# Nanobody mutations against a Kingella negevensis nucleotidyltransferase domain protein

The target was the polymerase beta nucleotidyltransferase domain-containing protein from Kingella negevensis.

Target sequence: MIDLTETHYHIVQAILSRYLPPHYRAWAFGSRVKGTTRQYSDLNLAIISKTPLDLTTLTLLENAFSDSDLPFIVDIVDWASCDRVFQQIIQQNYQEIPF

Starting nanobody (VHH), numbered sequentially along the chain: EVQLVESGGGLVQPGGSLRLSCAASGRTFEIRAMAWFRQAPGQEREFVAGIRVLDGRTLYADSVRGRFTNSRDNSKNTLYLQMNSLRAEDTAVYYCAAARYSLSSSLLNEYAVHYWGQGTLVTVSS

A model of the two together, with the target as the first chain:
């Protein structure tokens, strides 16, 4: 499971729900999924869709996470813009965040 | 598109200093992270230093921590790498890199990069 408190998990879900169209999905990856988390480790989120995330939506997400009560940085990755090898790296170890 | 042009490479003696610059142009509003990578002959390209555009948070490879300083001029879209206490093993072609998303964790690697410069050669030799 994702190494997040229930409170933090719900903040992430609320932000994703507010700004992402319903066909998008979100995958957490990196240290918080691998069990190597330190306090205040980044949360890495891949936003999953067939089409690239537009800049306006990306900026709104970034600002929303930056303005939130989360005590760590959230980095947003646009899956559709990723190199195939990077996609494979993410696919090896991820957890979906439903919203 | 984004274009990246490195400058400042050259020949320097061990223990010396050198400052690299990377000027970004084009659709620079797309850039969320910038970084330096390097490649020595016969080696894979390796991460050196990265910077998150939104807040200026920096990351360094262990091999350069304490010797290199990565910085960015917010108004000029220019990334700098100040390299101090240079060693022979720092000899490489140094590449500027930019990404359309912020990757400031251990996942910052060459496959996450969207734009590359042509590189600038740094030679550390007596």
């Amino acid at each position: 499971m994702i190494d997040l408190t229930e409170t933090h998990y719900h903040i992430v879900q609320a932000i994703l729900s507010r700004y992402l169209p319903p066909h998008y999905r979100a995958w957490a990856f990196g240290s918080r999924v691998k069990g190597t988390t330190r306090q205040y480790s980044d949360l890495n989120l891949a936003i999953i869709s067939k089409t690239p995330l537009d800049l306006t939506t990306l900026t709104l997400l970034e600002n929303a996470f930056s303005d939130s009560d989360l005590p760590f940085i959230v980095d947003i990755v646009d899956w559709a813009s990723c190199d195939r090898v990077f996609q494979q790296i993410i696919q090896q170890n991820y957890q979906e965040i439903p919203f | 598109e984004v274009q990246l042009v490195e400058s400042g490479g050259g020949l320097v003696q061990p223990g010396g200093s050198l400052r690299l610059s990377c000027a970004a142009s084009g659709r620079t509003f797309e850039i969320r992270a910038m970084a330096w990578f390097r490649q020595a002959p016969g080696q894979e390209r390796e991460f050196v230093a990265g910077i998150r555009v939104l807040d200026g948070r920096t990351l360094y490879a262990d091999s350069v921590r304490g010797r290199f300083t990565n910085s960015r001029d917010n108004s000029k879209n220019t990334l700098y790498l100040q390299m101090n206490s240079l060693r022979a093993e720092d000899t490489a072609v140094y590449y500027c890199a930019a990404a359309r998303y912020s990757l400031s964790s251990s996942l910052l690697n060459e496959y996450a990069v969207h734009y590359w410069g042509q590189g600038t050669l740094v030679t550390v030799s007596s």

All structures and effects on binding described here were computed, not measured in a laboratory.

## Design 1: Leu54Ile + Asp55Val + Ser102Asp

For this variant, predicted binding was far worse than for the starting nanobody, which remained the incumbent (the best design so far). No reliable complex emerged. In CDR2, Leu54 and Asp55 had only grazed target Glu62 and Ile73, respectively. Ser102 in CDR3 had rested against target Asp75, so an aspartate there may have introduced charge repulsion.

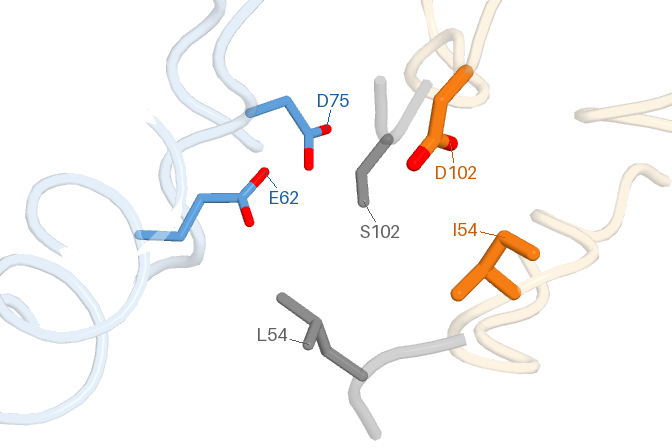
Ser102Asp and Leu54Ile near target Asp75 and Glu62, with old side chains gray, new ones orange and target residues blue. In every panel, a dashed line is a polar contact in that particular model; the text goes by what most predictions agree on, which may be fewer bonds.

## Design 2: Tyr101Phe + Leu107Tyr + Asn109Gln

This variant showed a large gain in predicted affinity and became the incumbent. Without its hydroxyl, CDR3 residue 101 kept target Val77, Cys82 and Phe86 and added Asp78 and Ser81. Leu107 had touched target Phe29, whereas Tyr107 also reached Gly30, Asn44 and Phe86. Gln109 gave up slight contacts with target Phe86 and Ile89.

Elsewhere, Ser102 formed a hydrogen bond to target Asp75 and Tyr111 reached Ile89, while His114 lost its bond to the Ser81 backbone. Broader aromatic packing plausibly drove the gain, though no mutation was tested alone.

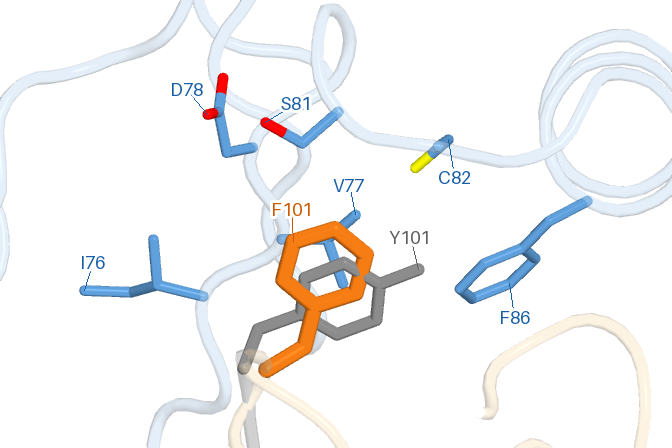
Tyr101Phe beside target Val77, Asp78, Ser81, Cys82 and Phe86.

## Design 3: Arg100Lys + Ser105Leu

Introduced into the incumbent, these CDR3 mutations impaired predicted binding and were dropped. Arg100 had brushed target Leu58 and Ser81, but lysine made no lasting contact, nor did either residue at 105. Ser104 gained a hydrogen bond to target Asp42, while Arg32 lost its bond to Thr59 and Ala112 left Phe86. The cost may therefore have been indirect.

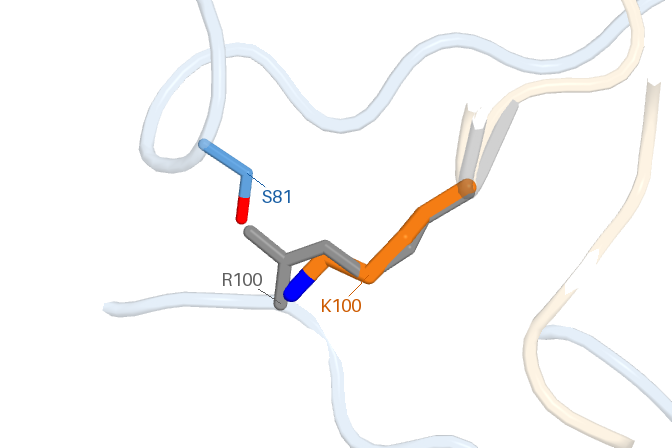
Arg100Lys near target Ser81.

## Design 4: Leu54Ile + Ser102His + Tyr107Asn

For this variant, the modelled interface bound far worse, and the incumbent stood. No dependable binding arrangement was found. Leu54 had lacked a stable contact, but the other mutations replaced the serine bonded to target Asp75 and the ring lying against Phe29, Gly30, Asn44 and Phe86. Asparagine was probably too small and polar for that partly aromatic surface.

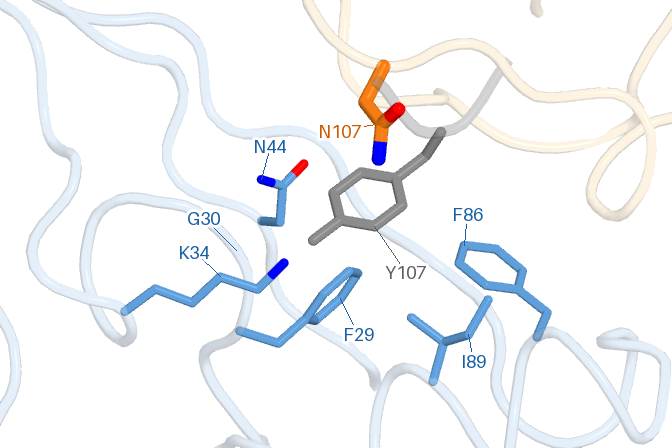
Tyr107Asn near target Phe29, Gly30, Asn44 and Phe86.

## Design 5: Phe29Tyr + Arg57Gly + Tyr111Leu

This variant suffered a large loss in predicted affinity and was discarded. Its position on the target was uncertain. The binder's Phe29 (CDR1) had touched target Leu55, Arg57 (CDR2) had formed a salt bridge with Asp42, and Tyr111 (CDR3) had covered Val85, Phe86 and Ile89. Removing the charge or shrinking the ring could each have contributed.

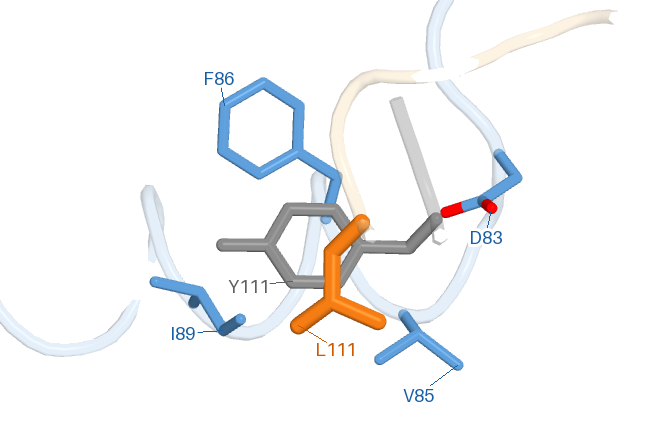
Tyr111Leu near target Val85, Phe86 and Ile89.

## Design 6: Ser102Arg + Tyr107Ser

Placed in the incumbent, this pair severely impaired predicted binding and was not kept. No credible complex was obtained. Arginine could in principle pair with target Asp75, the hydrogen-bond partner of Ser102, but serine at 107 could hardly replace a ring spanning target Phe29 and Phe86.

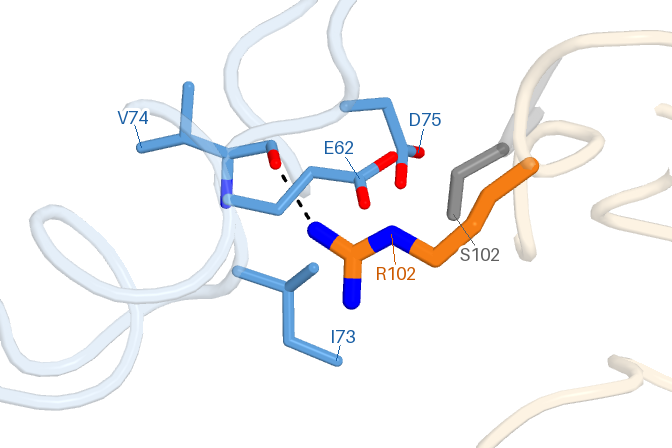
Ser102Arg near target Ile73, Val74 and Asp75.

## Design 7: Ala33Ser + Leu108Met

For this variant, predicted binding was better, making it the incumbent. Neither position 33 (CDR1) nor 108 (CDR3) held a persistent target contact before or after. His114 recovered its hydrogen bond to the backbone of target Ser81, while Arg32 lost its bond to Thr59. That exchange did not clearly explain the gain.

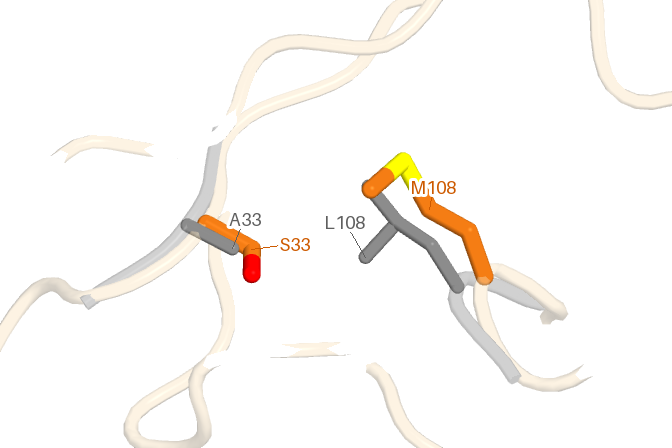
Ala33Ser and Leu108Met, with no target residue close enough to be drawn.

## Design 8: Ser105Leu + Val113Phe

This variant gained predicted affinity and became the incumbent. Both CDR3 positions remained without stable target contacts, and Ser102 lost its hydrogen bond to target Asp75, so contacts did not account for the result. Larger hydrophobic residues may have supported the loop's shape. Ser105Leu had also appeared in the weaker Design 3, so its own contribution was unclear.

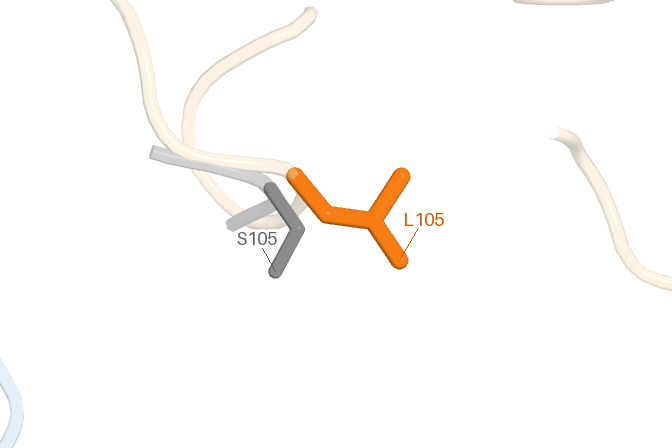
Ser105Leu, with no target residue near enough to be shown.

## Design 9: Arg57Thr + Arg100Tyr + Tyr107Leu

Swapped into the incumbent, these mutations weakened predicted binding and were dropped. Thr57 lost the salt bridge to target Asp42, and Tyr100 lost the hydrogen bond that Arg100 made to Ser81 in the incumbent. Leu107 kept target Phe29 and Phe86 but not Asn44, and Leu103 also left Phe86. Leucine thus appeared to replace only part of the tyrosine's packing.

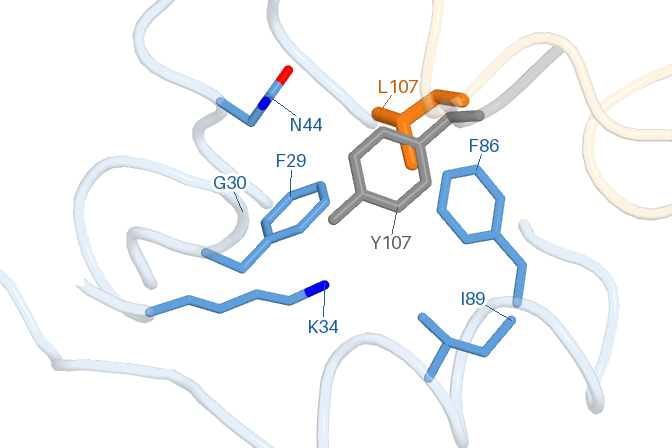
Tyr107Leu near target Phe29, Asn44 and Phe86.

## Design 10: Arg100Pro + Tyr107Gln + Tyr111His

For this variant, computed binding was far worse, leaving the incumbent in place. The model found no convincing placement. Proline removed the side chain bonded to target Ser81 and may have constrained CDR3. Both tyrosines adjoining target Phe86 became smaller, more polar residues, probably ill suited to that hydrophobic surface.

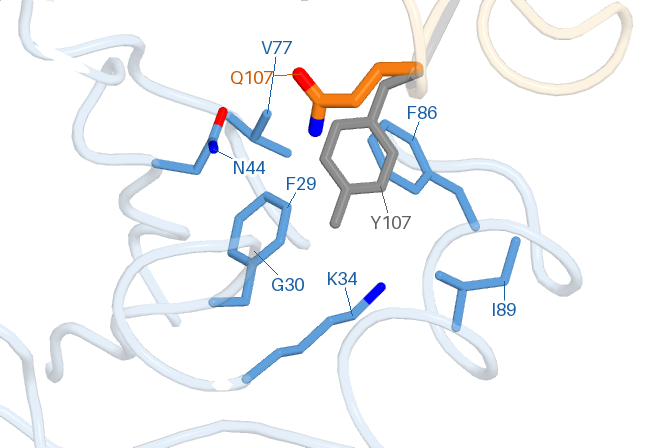
Tyr107Gln near target Phe29, Asn44 and Phe86, with the variant laid onto the earlier design's pose.

## Design 11: Phe29Ile + Ser102Arg

This variant lost predicted affinity and was not retained. The binder's Ile29 preserved contact with target Leu55. Ser102 had only skimmed target Asp75 and Ile76, whereas Arg102 formed a salt bridge with Asp75 and a hydrogen bond to the Val74 backbone. Arg32 also regained its bond to target Thr59.

However, Arg57 lost its bridge to target Asp42, and Phe101 left Phe86, so the new polar contacts may have come at the expense of existing ones. Since Arg102 could be accommodated here, Tyr107Ser became the likelier cause of the result in Design 6.

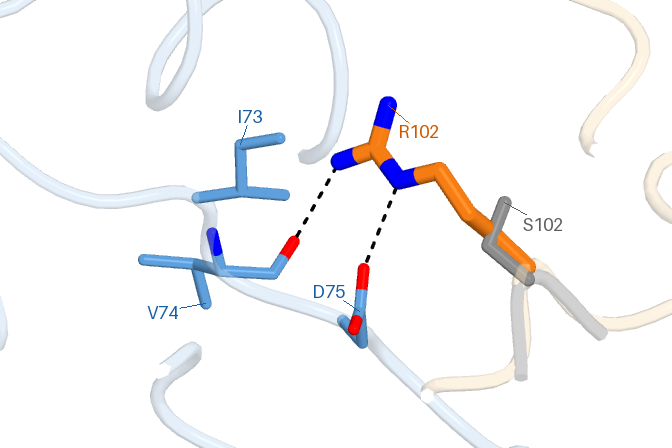
Ser102Arg beside target Ile73, Val74 and Asp75.

## Design 12: Leu103Pro + Tyr107Phe

Introduced into the incumbent, this CDR3 pair reduced predicted binding and was dropped. Leu103 had leaned on target Phe86, whereas proline only grazed Asp75. Phe107 kept the tyrosine's partners and added target Gly30 and Ile89. Arg32 gained contacts with target Leu58 and Thr59, and Arg57 with Ile73, but Arg52 lost its salt bridge to Asp42. The lost leucine packing and ion pair may have outweighed these additions.

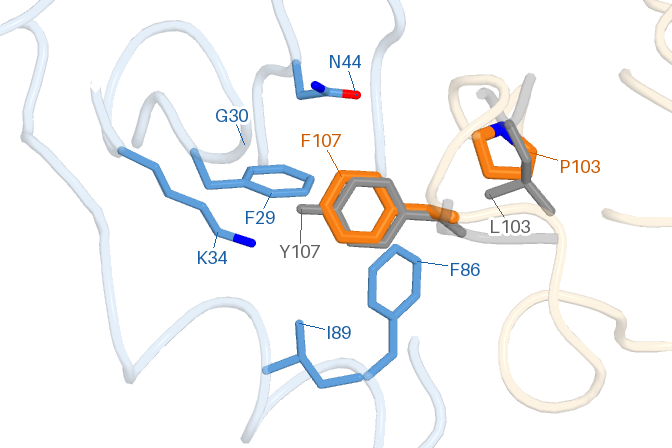
Tyr107Phe and Leu103Pro, with target Phe29, Gly30, Asn44, Phe86 and Ile89.

## Design 13: Leu54Phe + Phe101Trp

For this variant, the interface was predicted to bind far worse, and the incumbent stood. Phe54 kept the leucine's contact with target Glu62 and added Ser66, while Trp101 touched the same residues as Phe101. Arg32 gained a hydrogen bond to target Thr59, and Arg100 lost its bond to Ser81. These changes scarcely explained so large a drop, although the bulkier indole may have fitted poorly.

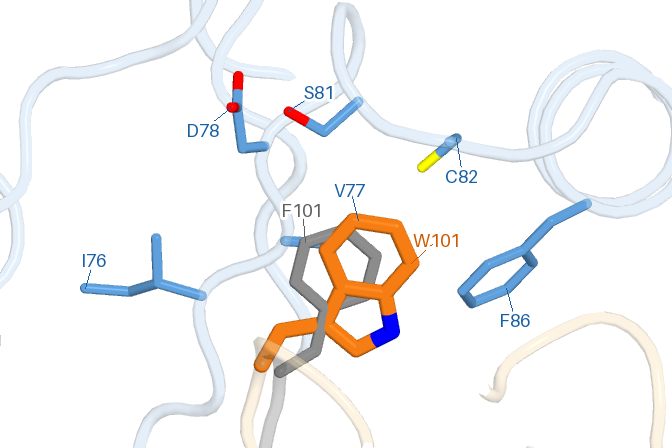
Phe101Trp beside target Val77, Asp78, Ser81, Cys82 and Phe86.

## Design 14: Phe101Tyr + Tyr107Ser

This variant showed a large loss in computed affinity and was discarded. No trustworthy complex was produced. Tyr101 restored a hydroxyl at the largely nonpolar site around target Val77, Cys82 and Phe86, but the starting nanobody had tolerated it. Removal of the ring at 107, as in Design 6, was the stronger suspect.

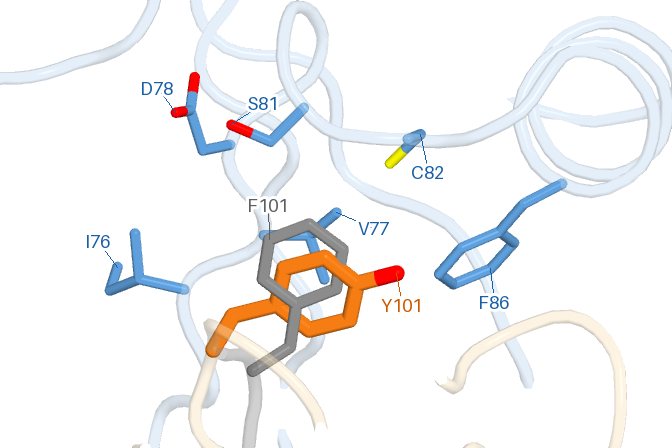
Phe101Tyr near target Val77, Cys82 and Phe86.

## Design 15: Ser104Val + Tyr111Gln

Placed in the incumbent, these mutations sharply impaired predicted binding and were not kept. The binding arrangement was unresolved. Ser104 had sat at the edge of target Asp42, Asn44 and Asp75, polar surroundings where valine offers no side-chain hydrogen bond. Conversely, Gln111 put an amide where a ring had covered the hydrophobic target residues Val85, Phe86 and Ile89. Either mismatch could have mattered.

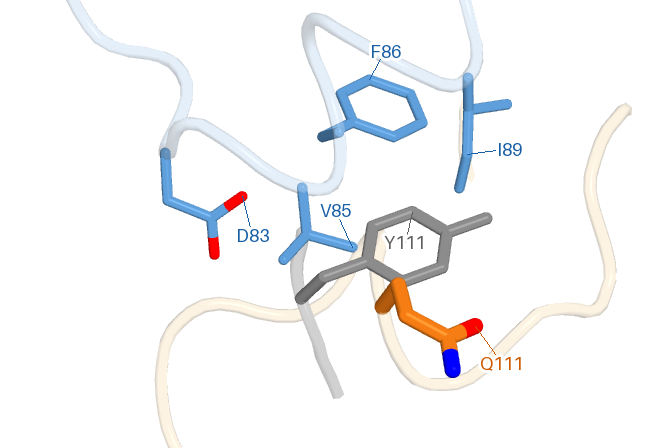
Tyr111Gln near target Val85, Phe86 and Ile89.

## Design 16: Arg57His + Phe101Leu + Ser104Ile

For this variant, predicted binding was far worse, so the incumbent remained. No reliable placement emerged. Histidine, shorter and mostly neutral, was unlikely to maintain the bridge to target Asp42. Leucine offered less surface than Phe101 to target Val77, Cys82 and Phe86, and Ile104 again put a hydrophobic group at a position bordering the target's aspartates.

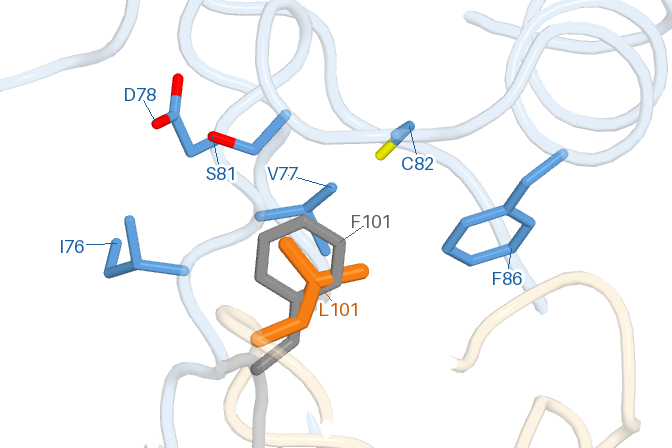
Phe101Leu near target Val77, Asp78, Cys82 and Phe86.

## Design 17: Phe101Trp + Tyr107Phe

This variant underwent a large loss in predicted affinity and was dropped. Trp101 kept target Val77, Asp78 and Ser81 but lost Cys82 and Phe86. Phe107 retained the tyrosine's partners and added target Gly30. Together with Design 13, this suggested that tryptophan was too large at 101, although a cost from the missing hydroxyl at 107 could not be excluded.

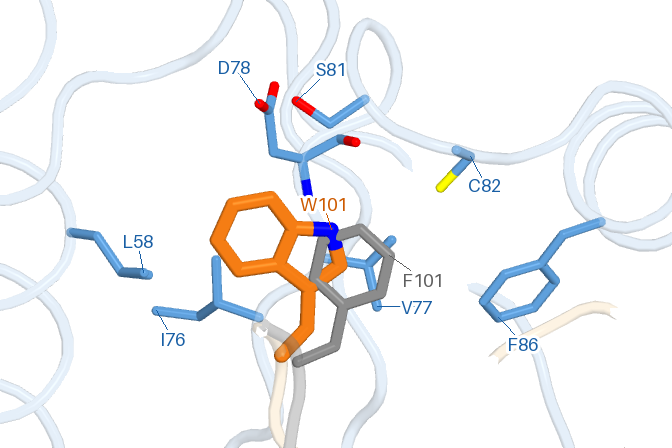
Phe101Trp near target Val77, Asp78, Ser81, Cys82 and Phe86.

## Design 18: Arg32Tyr + Tyr107Ile + His114Tyr

Swapped into the incumbent, this set greatly weakened predicted binding and was discarded. The complex could not be modelled with confidence. Tyr32 removed the CDR1 charge paired with target Glu62, Ile107 removed the ring against Phe29, Asn44 and Phe86, and Tyr114 replaced the histidine bonded to the Ser81 backbone. Their effects could not be separated.

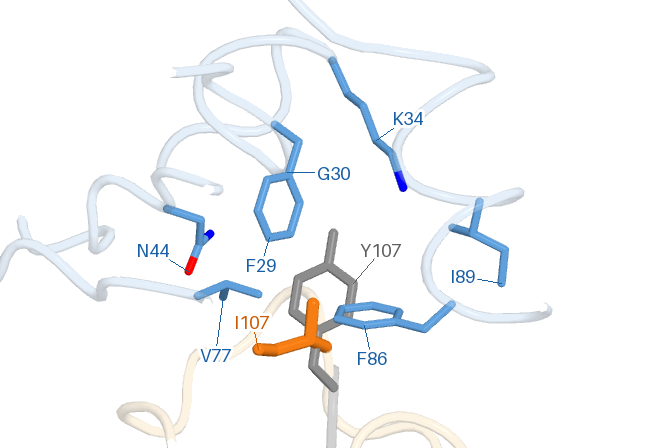
Tyr107Ile near target Phe29, Asn44 and Phe86.

## Design 19: Arg52Lys + Tyr111Thr

For this variant, the modelled interface bound far worse, and the incumbent was retained. Lys52 in CDR2 preserved the salt bridges to target Asp42 and Asp75, and Ser102 regained its hydrogen bond to Asp75. Thr111, however, touched only target Val85, giving up Phe86 and Ile89. With the ion pairs intact, the lost hydrophobic coverage was the more probable cause.

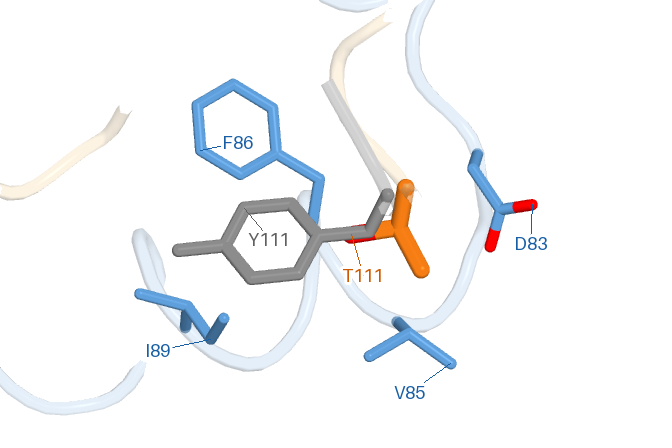
Tyr111Thr near target Val85, Phe86 and Ile89.

## Overall best design

Design 8 was the best overall, with a confidently modelled interface and far better predicted binding than the starting nanobody. It carried Ala33Ser + Tyr101Phe + Ser105Leu + Leu107Tyr + Leu108Met + Asn109Gln + Val113Phe.

Final sequence: EVQLVESGGGLVQPGGSLRLSCAASGRTFEIRSMAWFRQAPGQEREFVAGIRVLDGRTLYADSVRGRFTNSRDNSKNTLYLQMNSLRAEDTAVYYCAAARFSLSLSYMQEYAFHYWGQGTLVTVSS

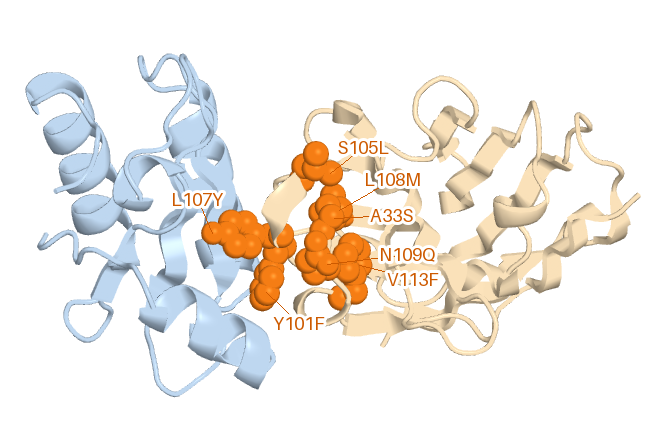
The final complex, with the target pale blue, the binder pale orange and side chains that differ from the start as orange spheres.

## What the predictions favored

The predictions favored a hydrophobic CDR3 cluster around target Phe86. Binder Phe101 lay against target Val77, Asp78, Ser81, Cys82 and Phe86. Tyr107 spanned target Phe29, Asn44 and Phe86, and Tyr111 covered the helical face of Val85, Phe86 and Ile89. Leu103 and Ala112 completed the cluster.

Around it, the favored design offered positive charges to acidic target residues: Arg32 to Glu62, Arg52 to Asp42 and Asp75, and Arg57 to Asp42. Arg100 and His114 hydrogen-bonded to target Ser81, while the binder's Phe29 and Leu54 touched target Leu55 and Glu62, respectively.

Because mutations always came in combination, individual preferences remained inferences. The predictions argued against tryptophan or leucine at 101, smaller or more polar residues at 107 and 111, proline at 100 or 103, branched hydrophobic residues at 104, and removal of the charges facing the target's acids. They favored keeping serine at 102, where even an added salt bridge accompanied weaker predicted binding. With this core intact, changes at loop positions away from the target could improve predicted affinity further.